# Fitting a nanobody to a DUF6876 protein

The nanobody covers a patch of helices and loops on a DUF6876 domain-containing protein from Burkholderiales. This surface mixes acidic side chains, aromatic rings and exposed backbone available for hydrogen bonding.

Target sequence: MSNSEFDAAMLGQFTGTEHYYRISPSTVITDGCKYLADEAGAYWLMDAIASYLPQFTGREEFISAKLNVTRGSAELALDNGNGKVLDRQHIPFTDFPLPAITLYACWSGDFWFLLLPSEY

Starting nanobody: EVQLVESGGGLVQPGGSLTLSCAASGSISSFARTAWYRQAPGKKRELVAGIFRRGLTKYMDSVKGRFTISRDNAKNSVYLQMNSLRAEDTAVYYCAARDSSSPQPGYWGQGTLVTVSS

Computed backbone of the complex, before any changes:
Amino acid sequence: MSNSEFDAAMLGQFTGTEHYYRISPSTVITDGCKYLADEAGAYWLMDAIASYLPQFTGREEFISAKLNVTRGSAELALDNGNGKVLDRQHIPFTDFPLPAITLYACWSGDFWFLLLPSEY
Amino acid sequence: EVQLVESGGGLVQPGGSLTLSCAASGSISSFARTAWYRQAPGKKRELVAGIFRRGLTKYMDSVKGRFTISRDNAKNSVYLQMNSLRAEDTAVYYCAARDSSSPQPGYWGQGTLVTVSS
Repeated sequence: MSNSEFDAAMLGQFTGTEHYYRISPSTVITDGCKYLADEAGAYWLMDAIASYLPQFTGREEFISAKLNVTRGSAELALDNGNGKVLDRQHIPFTDFPLPAITLYACWSGDFWFLLLPSEY
Repeated sequence: EVQLVESGGGLVQPGGSLTLSCAASGSISSFARTAWYRQAPGKKRELVAGIFRRGLTKYMDSVKGRFTISRDNAKNSVYLQMNSLRAEDTAVYYCAARDSSSPQPGYWGQGTLVTVSS
């Protein structure tokens, strides 16, 4: 009855974006990230990632953010795509519906945008 | 401030059925997720079933096929239909809700006791 597997089949259908949606002064999200945030009630994840990005402006142009969920808690880990861990955050409680998700953050020259790997 | 009030708990025999209700004082459709948790004596609270604003439902493995979560936005209520009840389902059941800006519930009911015993 329950559907715990909406991720790859549904998220992989986002191969680009038609729109950007602002979530903070420095950060927008793509159609794919908006879909994820709406379906999983996960604007908190977008906000959490976005909160780290200003400190990396001018230092990184690409960031990989990985959420791993274990027994109702999670760790968010940010790296630069080249094996350098930039930061991590423990999330004591979450009902996030997938065991893991990776998002990318890219610097556009003016702002950061969050996107699904399939939109990269 | 939103308040959640559970009802429908009680004593039931193994194999029986029970429907729990969670009534919200505000609009239930504004929550990103509403869920039922349970806690048996001496055990950690566990997520039983949840329903997201957009309709996705999820269940813990031990209740799949026996429990069904549903929502009635007009009545600002969420329900848990519990069928084929087992002694292991004995617990206090809590309704909980969160908005999309928080990873965890910010609103909790006071709980309703379900006892499954012959």

Residues are numbered sequentially along each chain, without an antibody numbering scheme. All structures and outcomes here are computed predictions, not measurements.

Initially, the binder's CDR1 loop meets target G41 and D95. CDR2 lies against the target's N-terminal loop, D38 to A40, and P97, while CDR3 reaches from target A40 to W44 and across to the stretch around F93. Each round mutates the baseline, meaning the best design so far.

## Round 1: K58E

Bearing K58E, the binder is predicted to bind less strongly, so the baseline stays. Binder K58 rests against target P97 and hydrogen-bonds to its backbone. Glutamate keeps the packing but cannot donate that bond, which probably explains the loss.

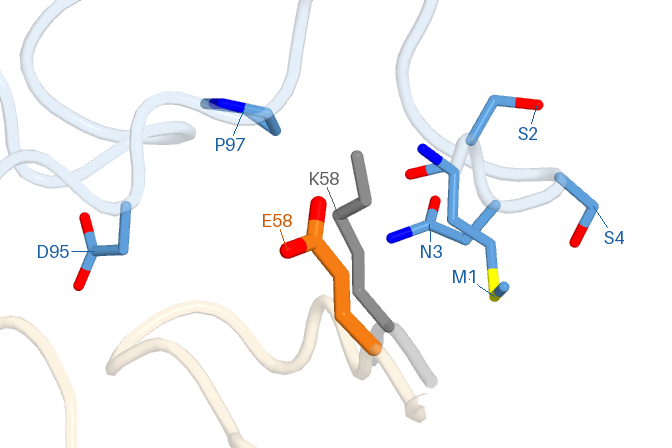
K58E near target N3, D95 and P97, with the old side chain gray, the new one orange and target residues blue. Here and below, any dashes link polar atoms that lie close in one sampled model; some don't hold up in repeat predictions, and the text doesn't count them.

## Round 2: F52L

With F52L applied, predicted binding is greatly reduced, and the mutation is dropped. Binder F52 sits against target A40 and P97, whereas the leucine variant cannot be placed reliably. Leucine is also hydrophobic, so the ring's size or flat shape appears to matter.

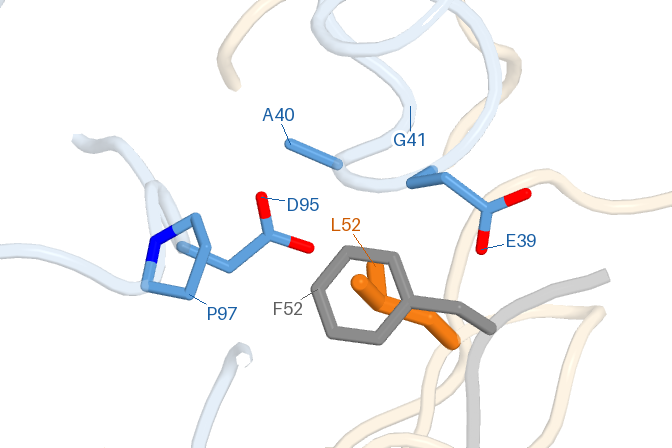
F52L beside target A40 and P97.

## Round 3: F52H/P103V

Applied to the baseline, F52H/P103V is predicted to be highly detrimental to binding and is discarded. Histidine makes the ring facing target A40 and P97 smaller and more polar. Valine replaces a rigid proline nestled against target W44, I91 and T94. No dependable pose emerges, and either mutation could be responsible.

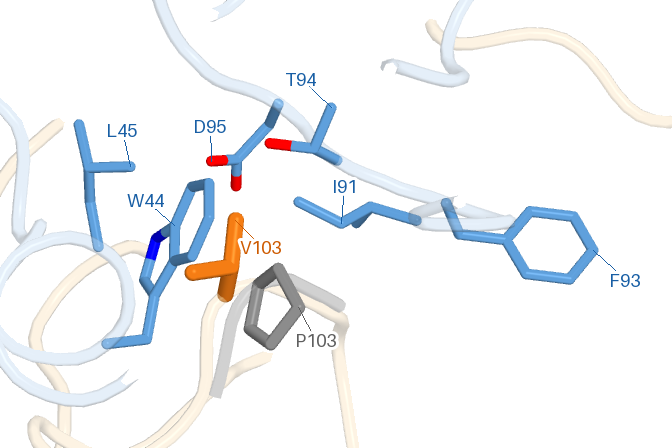
P103V, with the variant laid onto the earlier pose, near target W44, I91 and T94.

## Round 4: F52D/R54L/K58F/S101K

The F52D/R54L/K58F/S101K variant's predicted affinity is far below that of the baseline, which stands. The mutations put a charge where binder F52 meets nonpolar surface, and remove the groups that bond to target D38, E39 and the P97 backbone. Binder S101 only grazes target W44 beforehand. The new pose is uncertain and the effects are inseparable, though positions 52 and 58 are already suspects.

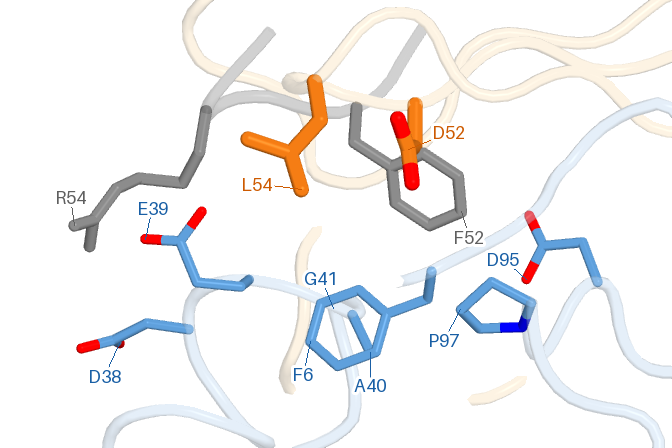
F52D and R54L near target D38, E39, A40 and P97.

## Round 5: Y59F/S100T

After Y59F/S100T, computed affinity is about the same, and neither mutation is kept. Binder position 59 has no lasting target contact either way. T100 preserves the main-chain hydrogen bonds to target Y43 and W44 and adds bonds to the G41 and Y43 backbone. Extra hydrogen bonds need not help, perhaps because they replace bonds to water.

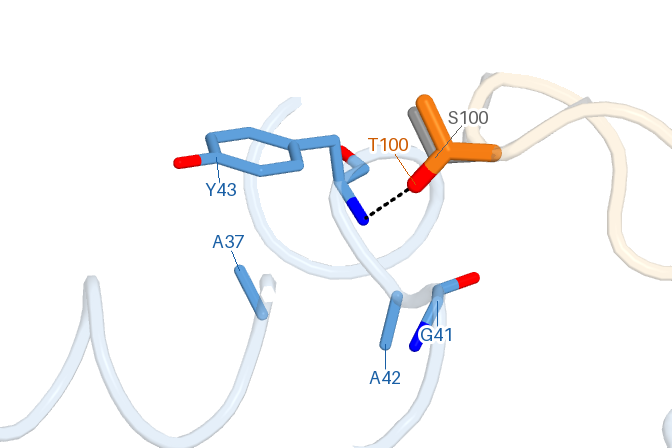
S100T beside target G41 and Y43.

## Round 6: R53K/R54G/L56F/Q104E

Bearing R53K/R54G/L56F/Q104E, the binder is expected to bind more strongly, and it becomes the baseline. Binder F56 keeps leucine's contacts with target F6 and P97 and extends to E5 and E39. G54 gives up arginine's salt bridges to target D38 and E39, K53 loses a faint contact with D38, and E104 lies against target F93 as glutamine does.

Elsewhere, binder T57 gains a main-chain bond with target S4, and binder K64 a salt bridge with target E5. Glycine may let CDR2 settle against the N-terminal loop, but no single mutation can take the credit.

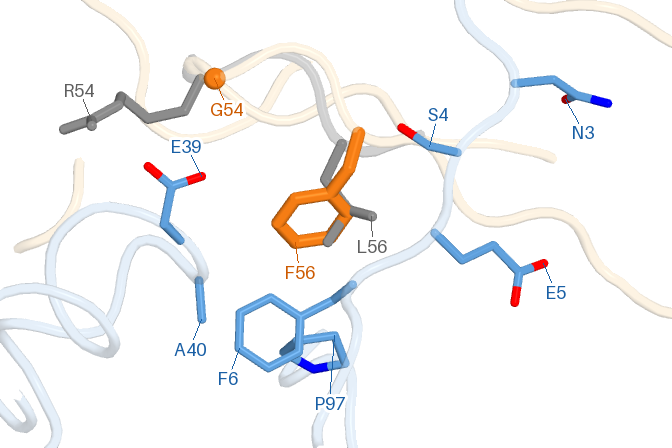
L56F and R54G near target E5, F6, E39 and P97.

## Round 7: T57H

With T57H applied, modelled binding falls sharply, so threonine stays. Binder T57 pairs its backbone with that of target S4, while the variant has no trustworthy pose. Histidine could make the same bond, so that contact alone does not explain the result. Its bulk may disturb the loop.

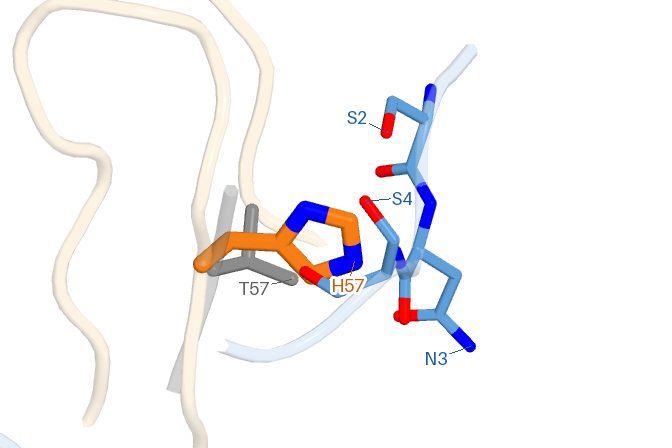
T57H, with the variant laid onto the earlier pose, beside target S2, N3 and S4.

## Round 8: E104R

Applied to this binder, E104R is predicted to weaken binding and is not retained. Both side chains lie against target F93. Charge reversal could matter, but the contacts show no cause.

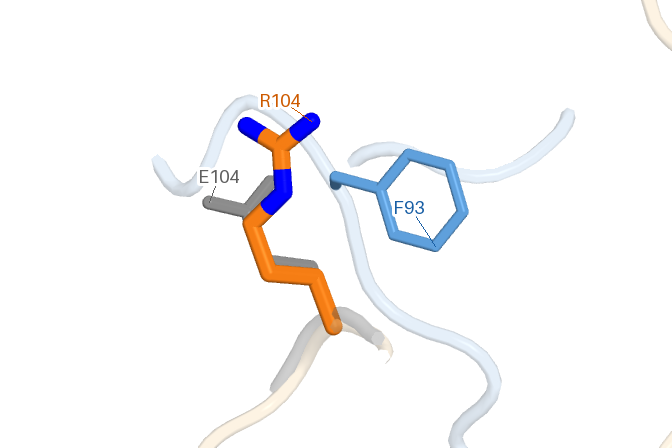
E104R beside target F93.

## Round 9: E104M

Compared with the baseline, the E104M variant has lower predicted affinity, so E104 stays. Methionine also meets target F93, and its nonpolar chain might seem a natural partner for the ring. The loss is unexplained, but it shows that a residue need not be positive to fare worse here.

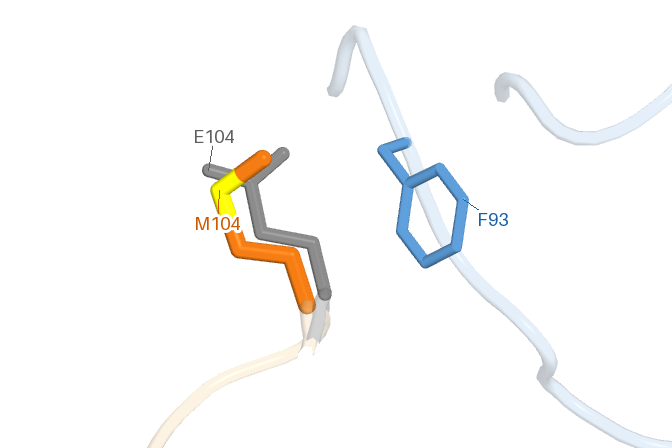
E104M beside target F93.

## Round 10: R33Y/S101R

After R33Y/S101R, predicted affinity is higher, and both mutations enter the baseline. Where binder S101 merely brushes target W44, R101 lies along Y43 and forms a salt bridge with D47. Arginine suits such a site, offering a long chain to the ring and a positive tip to the acid.

Binder Y33 still touches target D95 but loses the salt bridge. Binder K58 gains a bond to the D95 backbone, and binder P103 loses contact with target T94. R101 is a plausible source of the gain, though it is not tested alone.

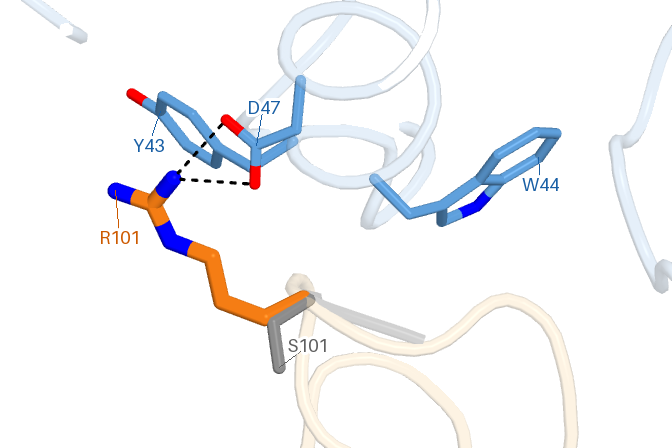
S101R near target Y43, W44 and D47.

## Round 11: K58F

Bearing K58F, the binder is predicted to bind far less strongly, and the baseline holds. Binder K58 now hydrogen-bonds to the backbone of target D95 and F96. Phenylalanine cannot, and the variant finds no reliable pose. Together with K58E, this suggests a need for a long hydrogen-bond donor.

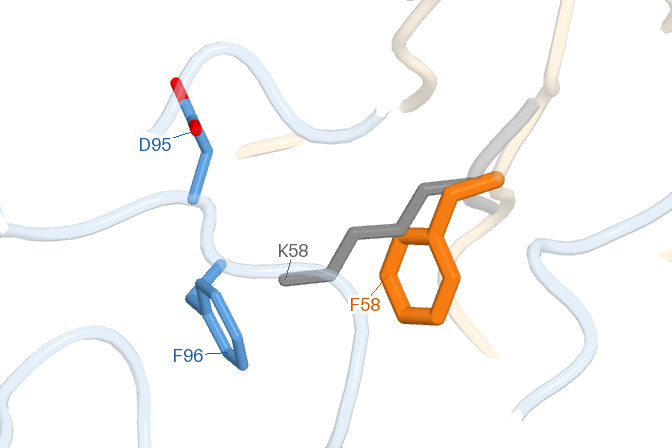
K58F, with the variant laid onto the earlier pose, beside target D95 and F96.

## Round 12: G55L/F56W/S100Y/P103N

With G55L/F56W/S100Y/P103N applied, expected binding is much reduced, and the set is rejected. Binder W56 hydrogen-bonds to target E39, Y100 reaches target D38, and N103 bonds to the backbone of target F93. L55 only skims target S4, and binder R101 loses its packing against target D47. These contacts hardly explain so large a drop, though the bulkier residues or the loss of glycine and proline may distort the loops.

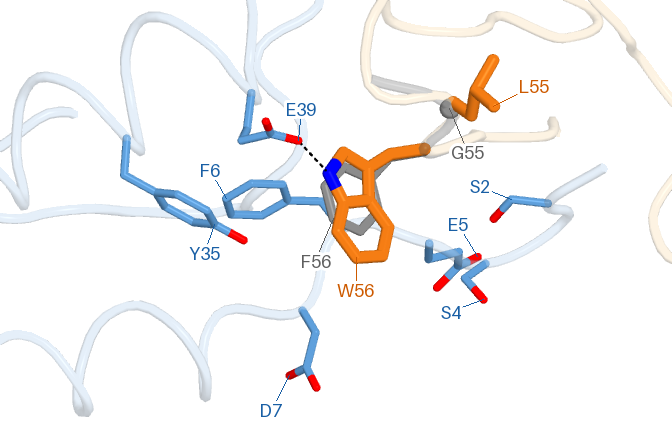
F56W and G55L near target S4, E5, F6 and E39.

## Round 13: Y33T

Applied to the baseline, Y33T is predicted to benefit binding and is carried forward. Tyrosine simply rests against target D95, while threonine also hydrogen-bonds to it. Binder A32, F52 and F56 gain packing against target G41, D95 and P97 respectively, although binder R101 no longer packs against target D47. The short side chain probably positions its hydroxyl well and lets its neighbours approach.

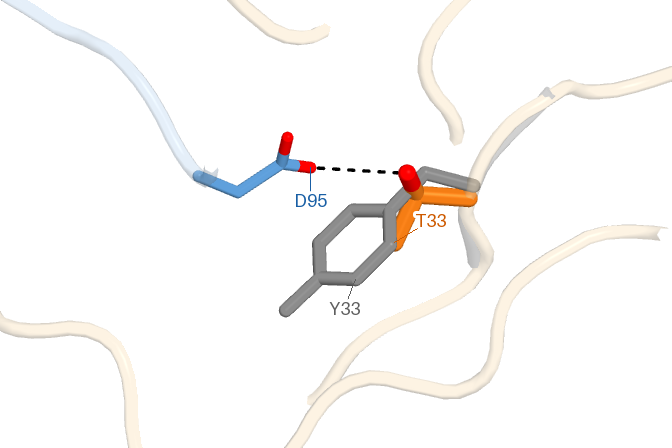
Y33T beside target D95.

## Round 14: E104Y

The E104Y variant's computed affinity roughly matches that of the baseline, which is retained. Tyrosine keeps the contact with target F93. A negative charge therefore seems unnecessary here, although the contacts do not reveal why tyrosine is tolerated when methionine and arginine fare worse.

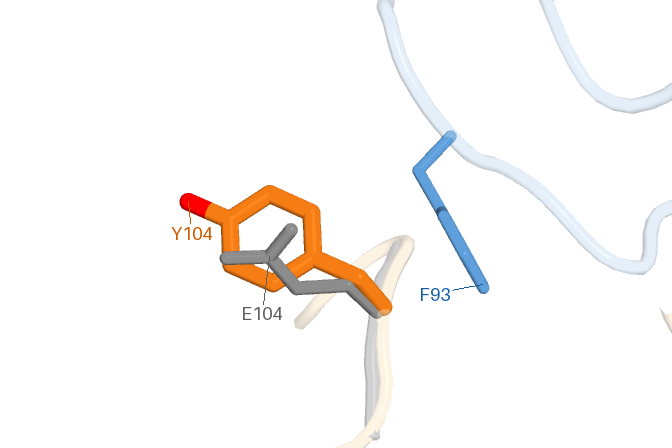
E104Y beside target F93.

## Round 15: A32L/F52L/S100A/R101Y

After A32L/F52L/S100A/R101Y, predicted affinity is far lower, and nothing is kept. Binder L32 still meets target G41, but L52 holds only A40, losing D95 and P97. Binder A100 retains its main-chain bonds but stops packing against target Y43, and Y101 loses the salt bridge to target D47.

Binder F56, K58 and P105 also lose contacts, while binder L47 gains one with target D95. F52L is a likely contributor given round 2, but the others may share the blame.

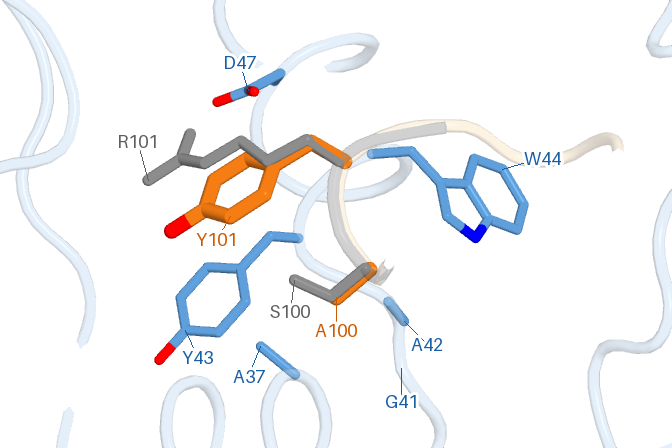
S100A and R101Y near target G41, Y43, W44 and D47.

## Round 16: G55Y

Bearing G55Y, the binder is modelled as binding much more weakly, so glycine stays. Binder G55 lightly touches target S2, whereas Y55 meets target F93 and T94 in a shifted pose. Binder A32, Y37 and F52 lose their contacts with target G41, F93 and A40 respectively. The original arrangement may need glycine's small size or backbone freedom, which would also fit round 12.

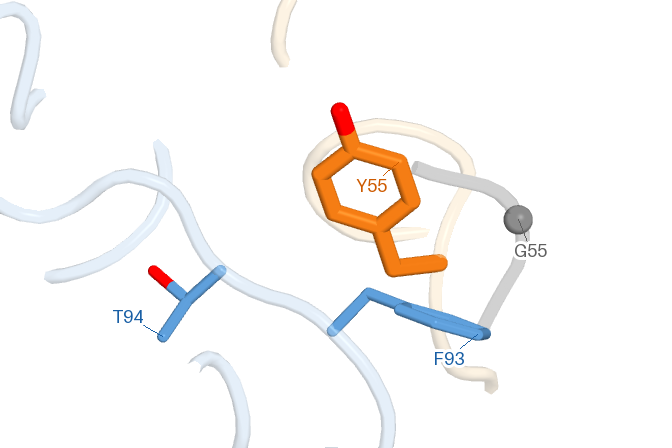
G55Y, with the old binder laid onto the new pose, near target F93 and T94.

## Round 17: F56L

With F56L applied, predicted binding is roughly maintained, and the baseline keeps F56. Leucine retains target E5 and F6, gains S4 and loses E39 and P97, while binder L47 picks up target D95. The ring appears dispensable in this setting, a caution against crediting round 6 to L56F alone.

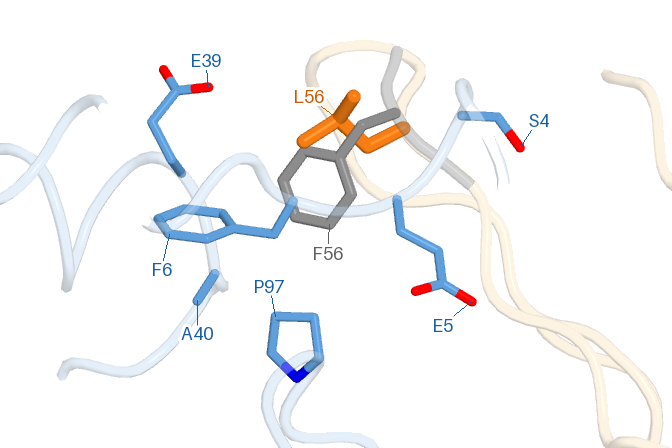
F56L near target S4, E5, F6, E39 and P97.

## The resulting design

The best design comes from round 13 and carries R33T/R53K/R54G/L56F/S101R/Q104E relative to the start. It is predicted to bind far better than the starting nanobody, with a confidently modelled interface.

Final sequence: EVQLVESGGGLVQPGGSLTLSCAASGSISSFATTAWYRQAPGKKRELVAGIFKGGFTKYMDSVKGRFTISRDNAKNSVYLQMNSLRAEDTAVYYCAARDSRSPEPGYWGQGTLVTVSS

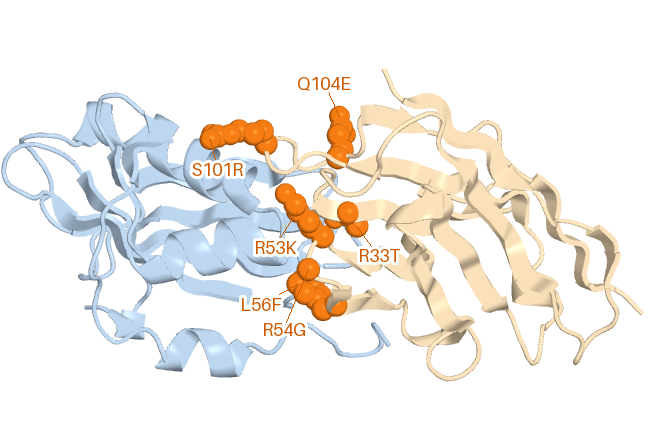
The final complex, with the target pale blue, the binder pale orange and side chains that differ from the start as orange spheres.

## What this target wants from a binder

Around target D95 to P97, the predictions favor a small hydroxyl-bearing threonine at binder position 33, phenylalanine at 52 and a lysine at 58 that can bond to backbone. Single mutations support each choice. Binder R98 also forms a salt bridge with target D95, though it is never varied.

Along the target's N-terminal loop, they favor binder G55, T57 and a hydrophobic residue at 56, either phenylalanine or leucine, with binder K64 pairing with target E5. At target Y43 to D47, they favor main-chain pairing through a small residue at binder position 100, serine or threonine, and probably arginine at 101. Target F93 is met by binder Y37, P105, W108 and position 104, where glutamate and tyrosine fare alike.

The predictions argue against replacing binder F52, removing the donor at 58, placing bulky rings at 55 or 57, and using arginine or methionine at 104. They favor preserving the fit of the loops over simply accumulating contacts.